Q: How does this minibinder sit on its target, globin-1-like isoform X1 from Coccinellini?

Target: MGIIYSLLGWSASEDEPDPILGLTPREIKRVKVSWARATADPTKLGANVMMSVFCRLFDKYPEYKKLFPFKDVPDEELKNNMKFKVHCSSVVYNLNQIIDSLDNSELVLGMLDKLATNHIKHNAPHEGFLNIQGIIEDVLRPLNNDEEMKIWSKLLTVAMNYASNKMVEEKKN

Starting binder: SSSSGLTPEERRRRLRQIERKLRALNRLMDEFRRAIREARARGDEELARYFQKAMGENYQFNMPFILIELAAL

The predicted pose of the binder on its target:
């Protein structure tokens, strides 16, 4: 098997998937560039990416809004509400840290562990990680080509399944 | 010792990344502080306490990971 890959001229280091994240170094670089592009212009989808994600989340899953201190703010007023804006800025910063750390998958797992713990602390359902994935992908889709979206979907599937499963495991203890 | 097999150039690049993360965290903390001041100027102490708690939670989430990266250098 190793001889066949050598005959194909493949570079194992750039095309070998990380055993934890399942992304190759080439795919990780692509995701970092994609995220930097999505957050580069504050007049486009910078912090507004997460405002769009949460507005869509609450439209599709109205029960999730009840978990937030802005639950009584009408949906059409959320984007101008200070609690919502600060929350979304905080989430964007946290995602920036995760994306910046993708070449250190053990650090990423630590961040996901703490994210899961915080969700337990706030009585959030573990399914929330699974349900928000499609919404994130829909918000990113206009900003990315099909190849980039496949990489995003792979990353998000691993991360969201890990965080959701971590919540389930920690609730049993 | 931080002899982890990093070249001097790789160490400097990682230090620059850590510095960017710290500057971004400080900018976020400044956003929280401004929100707190605005809430207090309006007499809304409940909102000010909400932002103060949110600021602390974000800092406690993020700073340990930055320190871990720094310690690995």
């Amino acid at each position: 098997m190793g001889i066949i890959y050598s005959l194909l001229g493949w570079s194992a280091s750039e095309d070998e998937p990380d055993p934890i994240l399942g992304l190759t170094p080439r795919e990780i670089k692509r995701v970092k560039v994609s995220w930097a592009r999505a957050t580069a212009d504050p007049t486009k989808l910078g912090a507004n990416v997460m405002m769009s994600v949460f507005c869509r989340l609450f439209d599709k899953y109205p029960e999730y809004k009840k978990l937030f201190p802005f639950k009584d703010v009408p949906d059409e007023e959320l984007k101008n509400n200070m609690k919502f804006k600060v929350h979304c800025s905080s989430v964007v910063y946290n995602l920036n840290q995760i994306i910046d750390s993708l070449d250190n998958s053990e650090l990423v797992l630590g961040m996901l562990d703490k994210l899961a713990t915080n969700h337990i602390k706030h009585n959030a359902p573990h399914e929330g990680f699974l349900n928000i994935q499609g919404i994130i992908e829909d918000v990113l889709r206009p900003l990315n080509n099909d190849e980039e979206m496949k990489i995003w979907s792979k990353l998000l599937t691993v991360a969201m399944n890990y965080a959701s499963n971590k919540m389930v495991e920690e609730k049993k203890n | 010792s931080s002899s982890s097999g990093l070249t001097p150039e790789e160490r400097r690049r990682r230090l620059r990344q850590i510095e960017r993360k710290l500057r971004a965290l400080n900018r976020l903390m400044d956003e929280f502080r401004r929100a707190i001041r605005e809430a207090r100027a309006r007499g809304d102490e409940e909102l000010a306490r909400y932002f103060q708690k949110a600021m602390g939670e974000n800092y406690q989430f993020n700073m340990p990971f930055i320190l871990i990266e720094l310690a690995a250098l």

A: Two binder helices lie against a mostly helical surface. The first touches target Val86, Tyr93 and Asp100; the second runs from target Lys83 past Asn94 to Leu107 and Lys114. All structures and outcomes here are computed, not measured.

Q: What do the binder swaps Glu31Trp and Ile68Gln do?

A: Computed binding goes up, and this mutant becomes the working design. In the first helix, Glu31 grazes target Ser89, whereas tryptophan covers the nonpolar Leu45, Met82 and Val86. Position 68 only brushes target Leu107 either way. The added packing may help, but neither swap is tested alone.

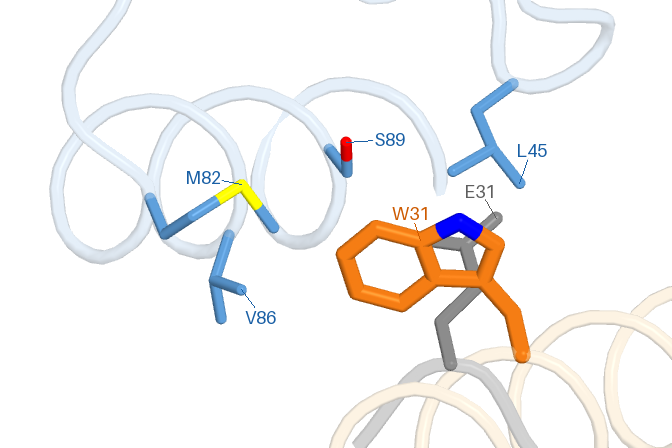
Glu31Trp near target Leu45, Met82, Val86 and Ser89, with the old side chain gray, the new orange and target residues blue. Dashes in these pictures mark polar contacts in a single prediction; the text goes by what most predictions agree on, which may be fewer bonds.

Q: And Glu69Asp, late in the second helix?

A: Predicted affinity decreases, so Glu69 stays. Both acids rest against target Leu107, and the contacts leave the drop unexplained.

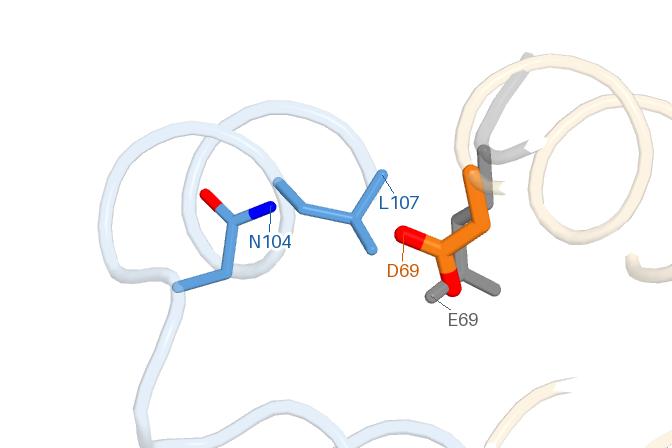
Glu69Asp beside target Asn104 and Leu107.

Q: What about Phe51Leu, in the same helix?

A: It is predicted to be harmless, though no gain, and is not kept. The smaller leucine holds target Val86 but loses Met82, suggesting that contact is dispensable.

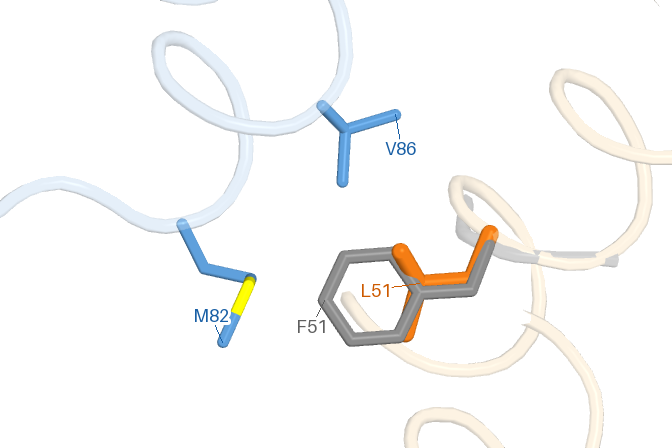
Phe51Leu beside target Met82 and Val86.

Q: Trp31Arg with Asn58Phe?

A: Computed binding holds level, and the working design stands. Arginine keeps target Leu45 and trades Met82 and Val86 for a hydrogen bond to Ser89. Phe58 lies against target Ser90 and Tyr93, which asparagine only skims. Gains and losses may cancel.

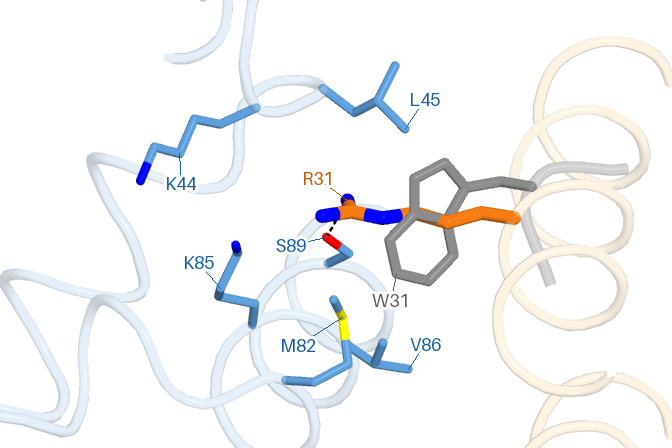
Trp31Arg among target Lys44, Leu45, Met82, Lys85, Val86 and Ser89.

Q: How do Tyr50Arg and Phe65Trp fare?

A: Predicted affinity decreases sharply, and both are dropped. No reliable placement emerges. In the working design, Tyr50 covers target Pro69, Lys83 and Val86, while Phe65 nestles against Leu107, Gly110, Met111 and Lys114. Arginine might be repelled by Lys83, or tryptophan might be too bulky.

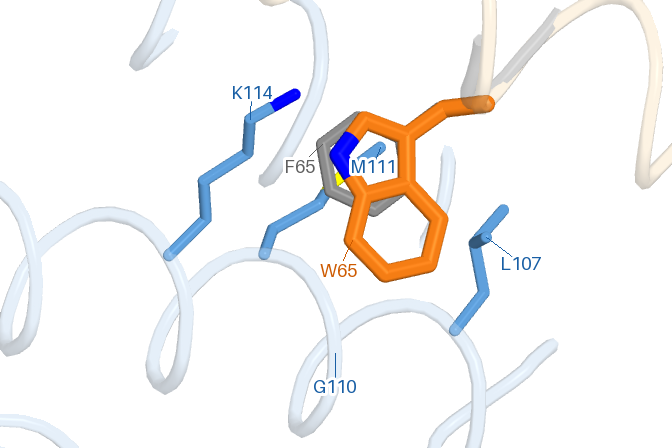
Phe65Trp, laid onto the earlier pose, with target Leu107, Gly110, Met111 and Lys114.

Q: What does Asn62His do in the second helix?

A: Computed binding goes up substantially, giving a new working design. Histidine keeps asparagine's packing on target Tyr93 and hydrogen bond to Asn94, and adds packing and hydrogen bonds with Gln97. Its ring can both donate and accept hydrogen bonds, which probably suits these amides.

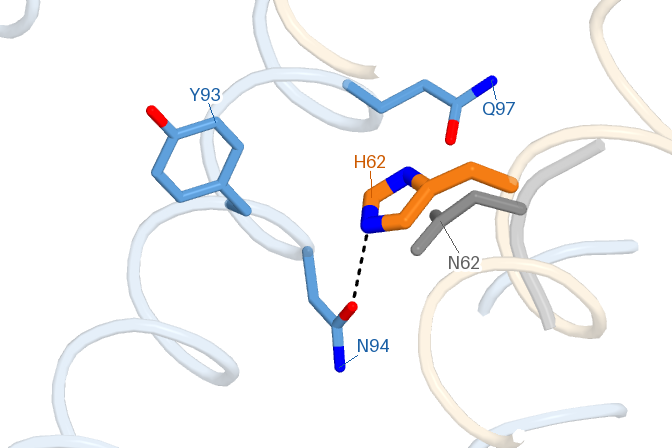
Asn62His with target Tyr93, Asn94 and Gln97.

Q: And Ala24Ser in the first?

A: Predicted affinity is essentially unchanged, so Ala24 remains. Either small side chain merely grazes target Tyr93.

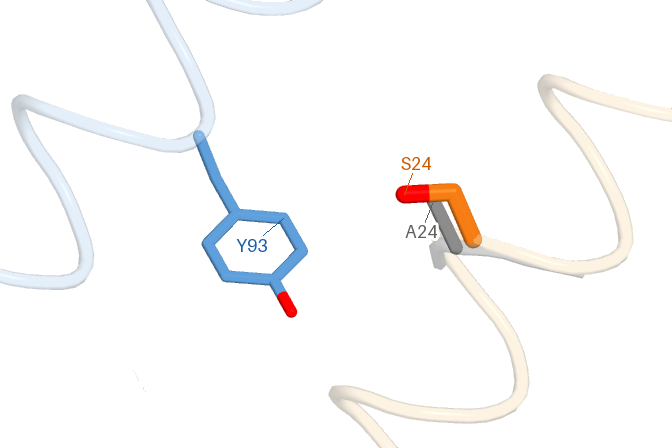
Ala24Ser beside target Tyr93.

Q: Glu46Gln, Asn58Phe and Glu69Asp together?

A: The mutant is predicted to be very harmful and is discarded. Its position on the target is uncertain. The swaps remove the charge that pairs with target Lys83, the amide that bonds to Ser90, and some reach beside Leu107. Only Glu69Asp has shown a predicted cost alone.

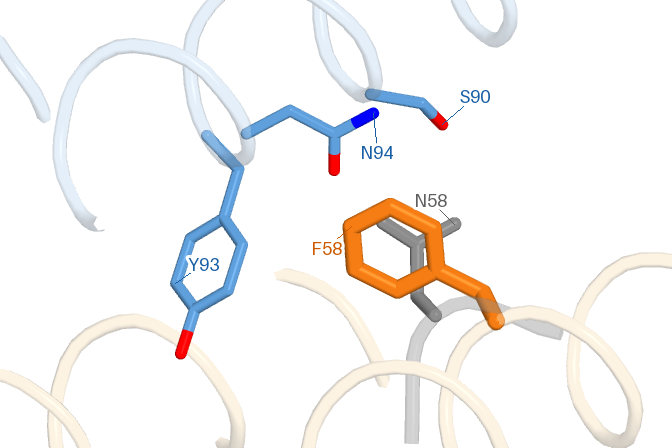
Asn58Phe near target Ser90, Tyr93 and Asn94.

Q: What about Lys21Tyr, Leu28Tyr and Tyr50Lys?

A: Computed binding goes far down, and none is kept. The mutant has no dependable pose. Beforehand, Lys21 touches target Asp100 and bonds to Ser101, and Leu28 leans on Tyr93. The swaps take a positive charge away from Asp100 and put one near target Lys83; either could hurt.

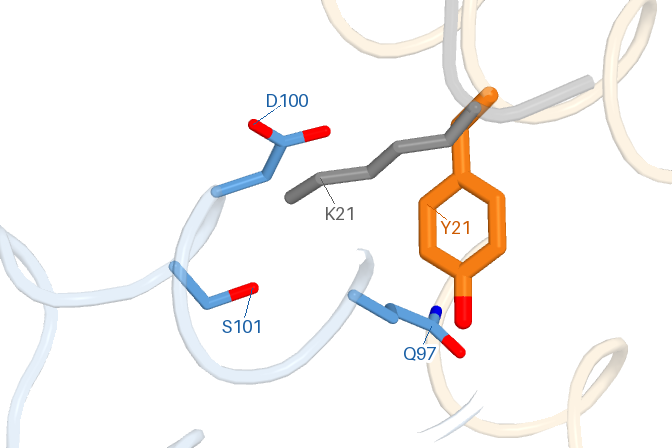
Lys21Tyr, laid onto the earlier pose, with target Gln97, Asp100 and Ser101.

Q: Leu28Ile, Tyr50Arg and Asn58Phe?

A: Predicted affinity decreases steeply, so the working design stays. With no trustworthy pose, the new contacts are unknown. Each mutant replacing the Tyr50 ring with a positive side chain suffers, suggesting a poor match to target Lys83, though other swaps always accompany it.

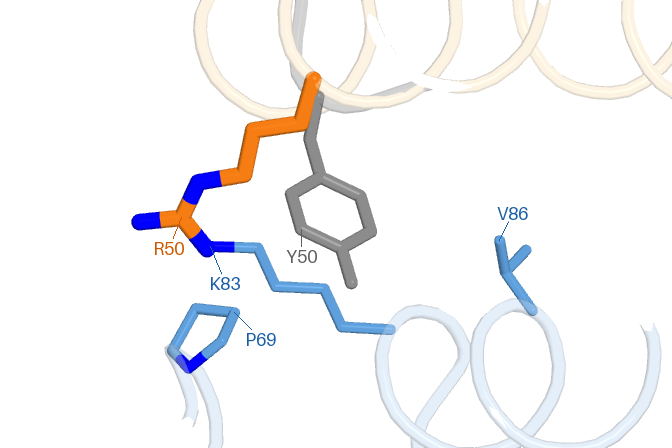
Tyr50Arg, laid onto the earlier pose, with target Pro69, Lys83 and Val86.

Q: What happens with Leu28Phe and Tyr50Trp?

A: Computed binding hardly moves, and the pair is set aside. Phe28 spreads from target Tyr93 onto Ser89 and Ser90. Trp50 covers the same target patch as tyrosine, without its hydrogen bond to the Lys83 backbone, so the ring may matter more than the hydroxyl.

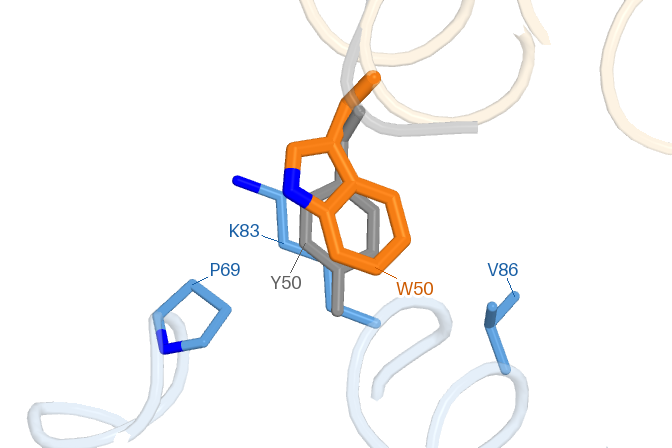
Tyr50Trp against target Pro69, Lys83 and Val86.

Q: And Ala24Ser, Tyr50Trp and Phe51Leu combined?

A: Together they are predicted to be helpful, and all enter the working design. Ser24 still skims target Tyr93, Trp50 keeps the ring packing, and Leu51 loosens its touch on Met82 and Val86, while binder Leu47 gains Met82. A smaller neighbor may accommodate tryptophan better, but no single swap earns the credit.

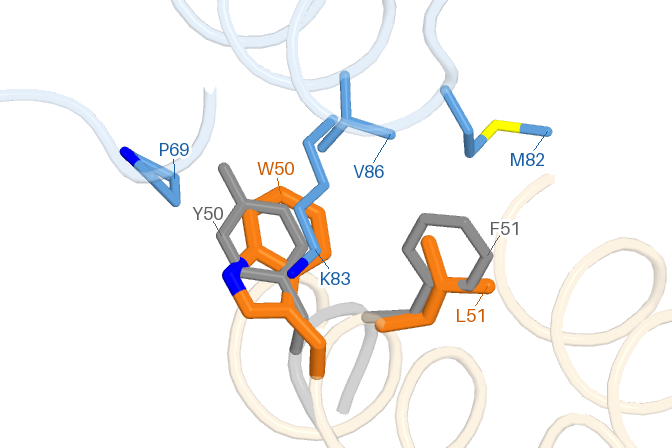
Tyr50Trp and Phe51Leu with target Pro69, Met82, Lys83 and Val86.

Q: Trp31Glu with Gln60Phe?

A: The pair is predicted to be neutral and is not adopted. Glu31 gives up target Met82 and Val86, but touches Lys44 and bonds to the Leu45 backbone. Position 60 bonds to target Lys114 through its own backbone, which phenylalanine preserves. Tryptophan at 31 looks replaceable.

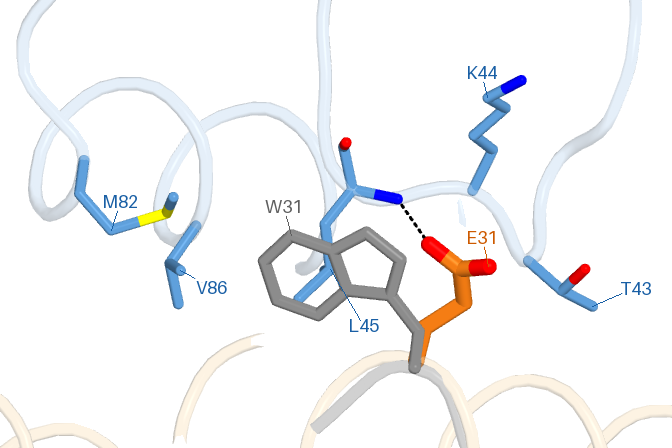
Trp31Glu among target Thr43, Lys44, Leu45, Met82 and Val86.

Q: How about Gln17Glu, Trp50Gln and Asn58Phe?

A: Computed binding goes down heavily, and they are left behind. Glu17 replaces a hydrogen bond to target Asp103 with a like charge, probably repelling it. Gln50 bonds to target Lys83 but leaves Pro69 and Val86, and Phe58 exchanges its predecessor's Ser90 hydrogen bond for packing.

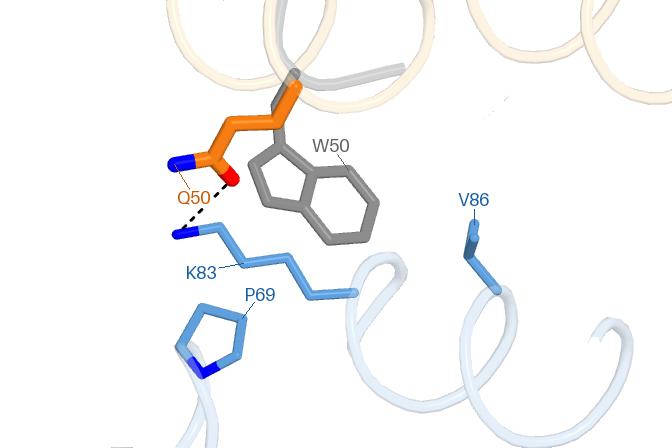
Trp50Gln near target Pro69, Lys83 and Val86.

Q: Arg13Lys, Phe32Thr and Glu69Pro?

A: A large decrease in predicted affinity rules this mutant out. Lys13 fails to keep arginine's salt bridge with target Asp103, Thr32 loses Val86, and Pro69 of the binder scarcely reaches target Leu107. Proline may also disrupt the helix.

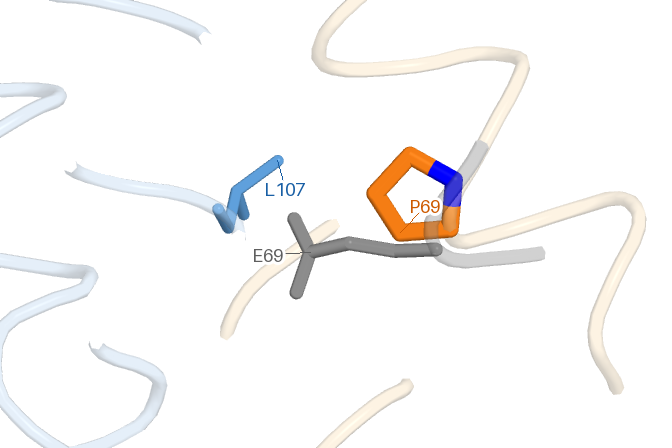
Glu69Pro beside target Leu107.

Q: Leu28Ala, Leu47Tyr and Phe61Tyr?

A: These are predicted to be strongly harmful and are not carried forward. Ala28 and Tyr47 keep their target partners, Tyr93 for one and Met82 and Lys83 for the other. Tyr61 bonds to the target's Met111 backbone but loses Leu115, and binder Trp31 slips off Leu45 and Met82. Poorer nonpolar packing is a plausible cause.

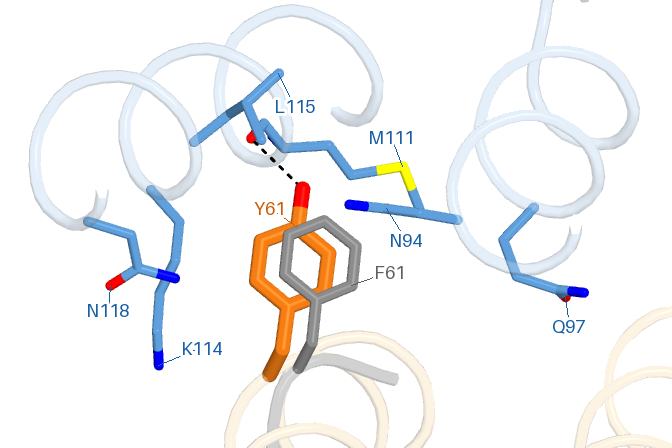
Phe61Tyr among target Asn94, Gln97, Met111, Lys114, Leu115 and Asn118.

Q: His62Thr with Phe65Leu?

A: Computed binding goes down markedly, so both rings stay. Thr62 retains target Tyr93 but loses the hydrogen bonds to Asn94 and Gln97. Leu65 keeps target Met111 and Lys114 but loses Leu107 and Gly110. Both seem too small for their sites.

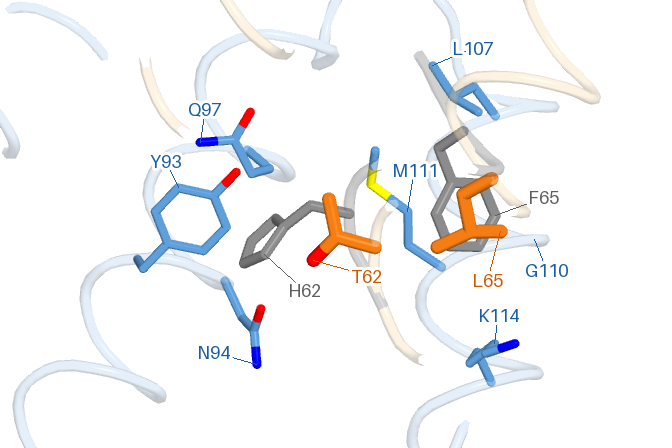
Phe65Leu and His62Thr with target Tyr93, Asn94, Gln97, Leu107, Gly110, Met111 and Lys114.

Q: And Trp50Phe?

A: Predicted affinity stays about level, and Trp50 remains. Phenylalanine also covers target Pro69, Lys83 and Val86, so a smaller aromatic ring apparently suffices.

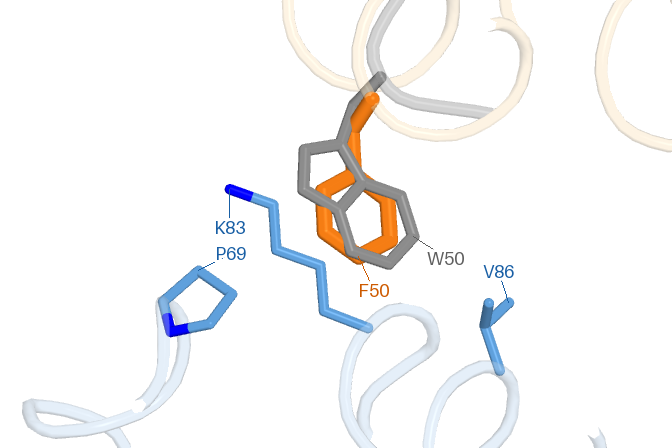
Trp50Phe against target Pro69, Lys83 and Val86.

Q: Which design comes out best?

A: The one carrying Ala24Ser, Glu31Trp, Tyr50Trp, Phe51Leu, Asn62His and Ile68Gln. Its predicted affinity is far above the start's, and its interface is confidently modelled.

Final binder: SSSSGLTPEERRRRLRQIERKLRSLNRLMDWFRRAIREARARGDEELARWLQKAMGENYQFHMPFILQELAAL

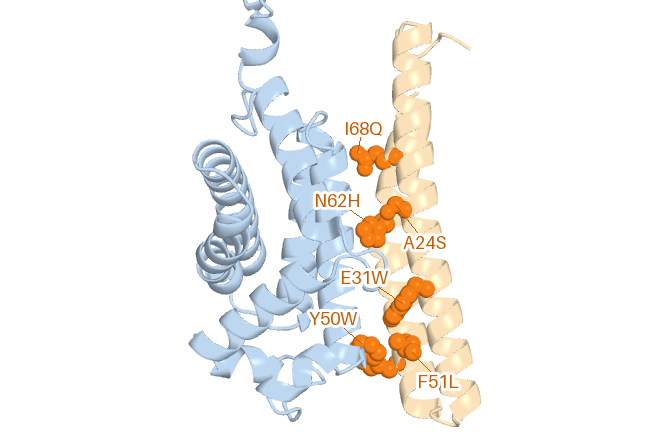
The final complex, target pale blue and binder pale orange, with side chains that differ from the start as orange spheres.

Q: What does this target want from a binder?

A: Most clearly, the predictions favor histidine at binder position 62, bonding to target Asn94 and Gln97, and glutamate over aspartate at 69. They also favor an aromatic ring at 50 over target Pro69, Lys83 and Val86.

Evidence from combined swaps supports phenylalanine at binder positions 32, 61 and 65, against target Val86, Leu115 and Met111 respectively, and Arg13, Gln17 and Lys21 facing the target's acidic Asp100 and Asp103. Binder positions 24, 31, 51 and 60 appear more forgiving.

The predictions disfavor mutants that put a positive charge or glutamine at 50, add an acid near target Asp103, place proline at 69, or shrink 62 and 65 together.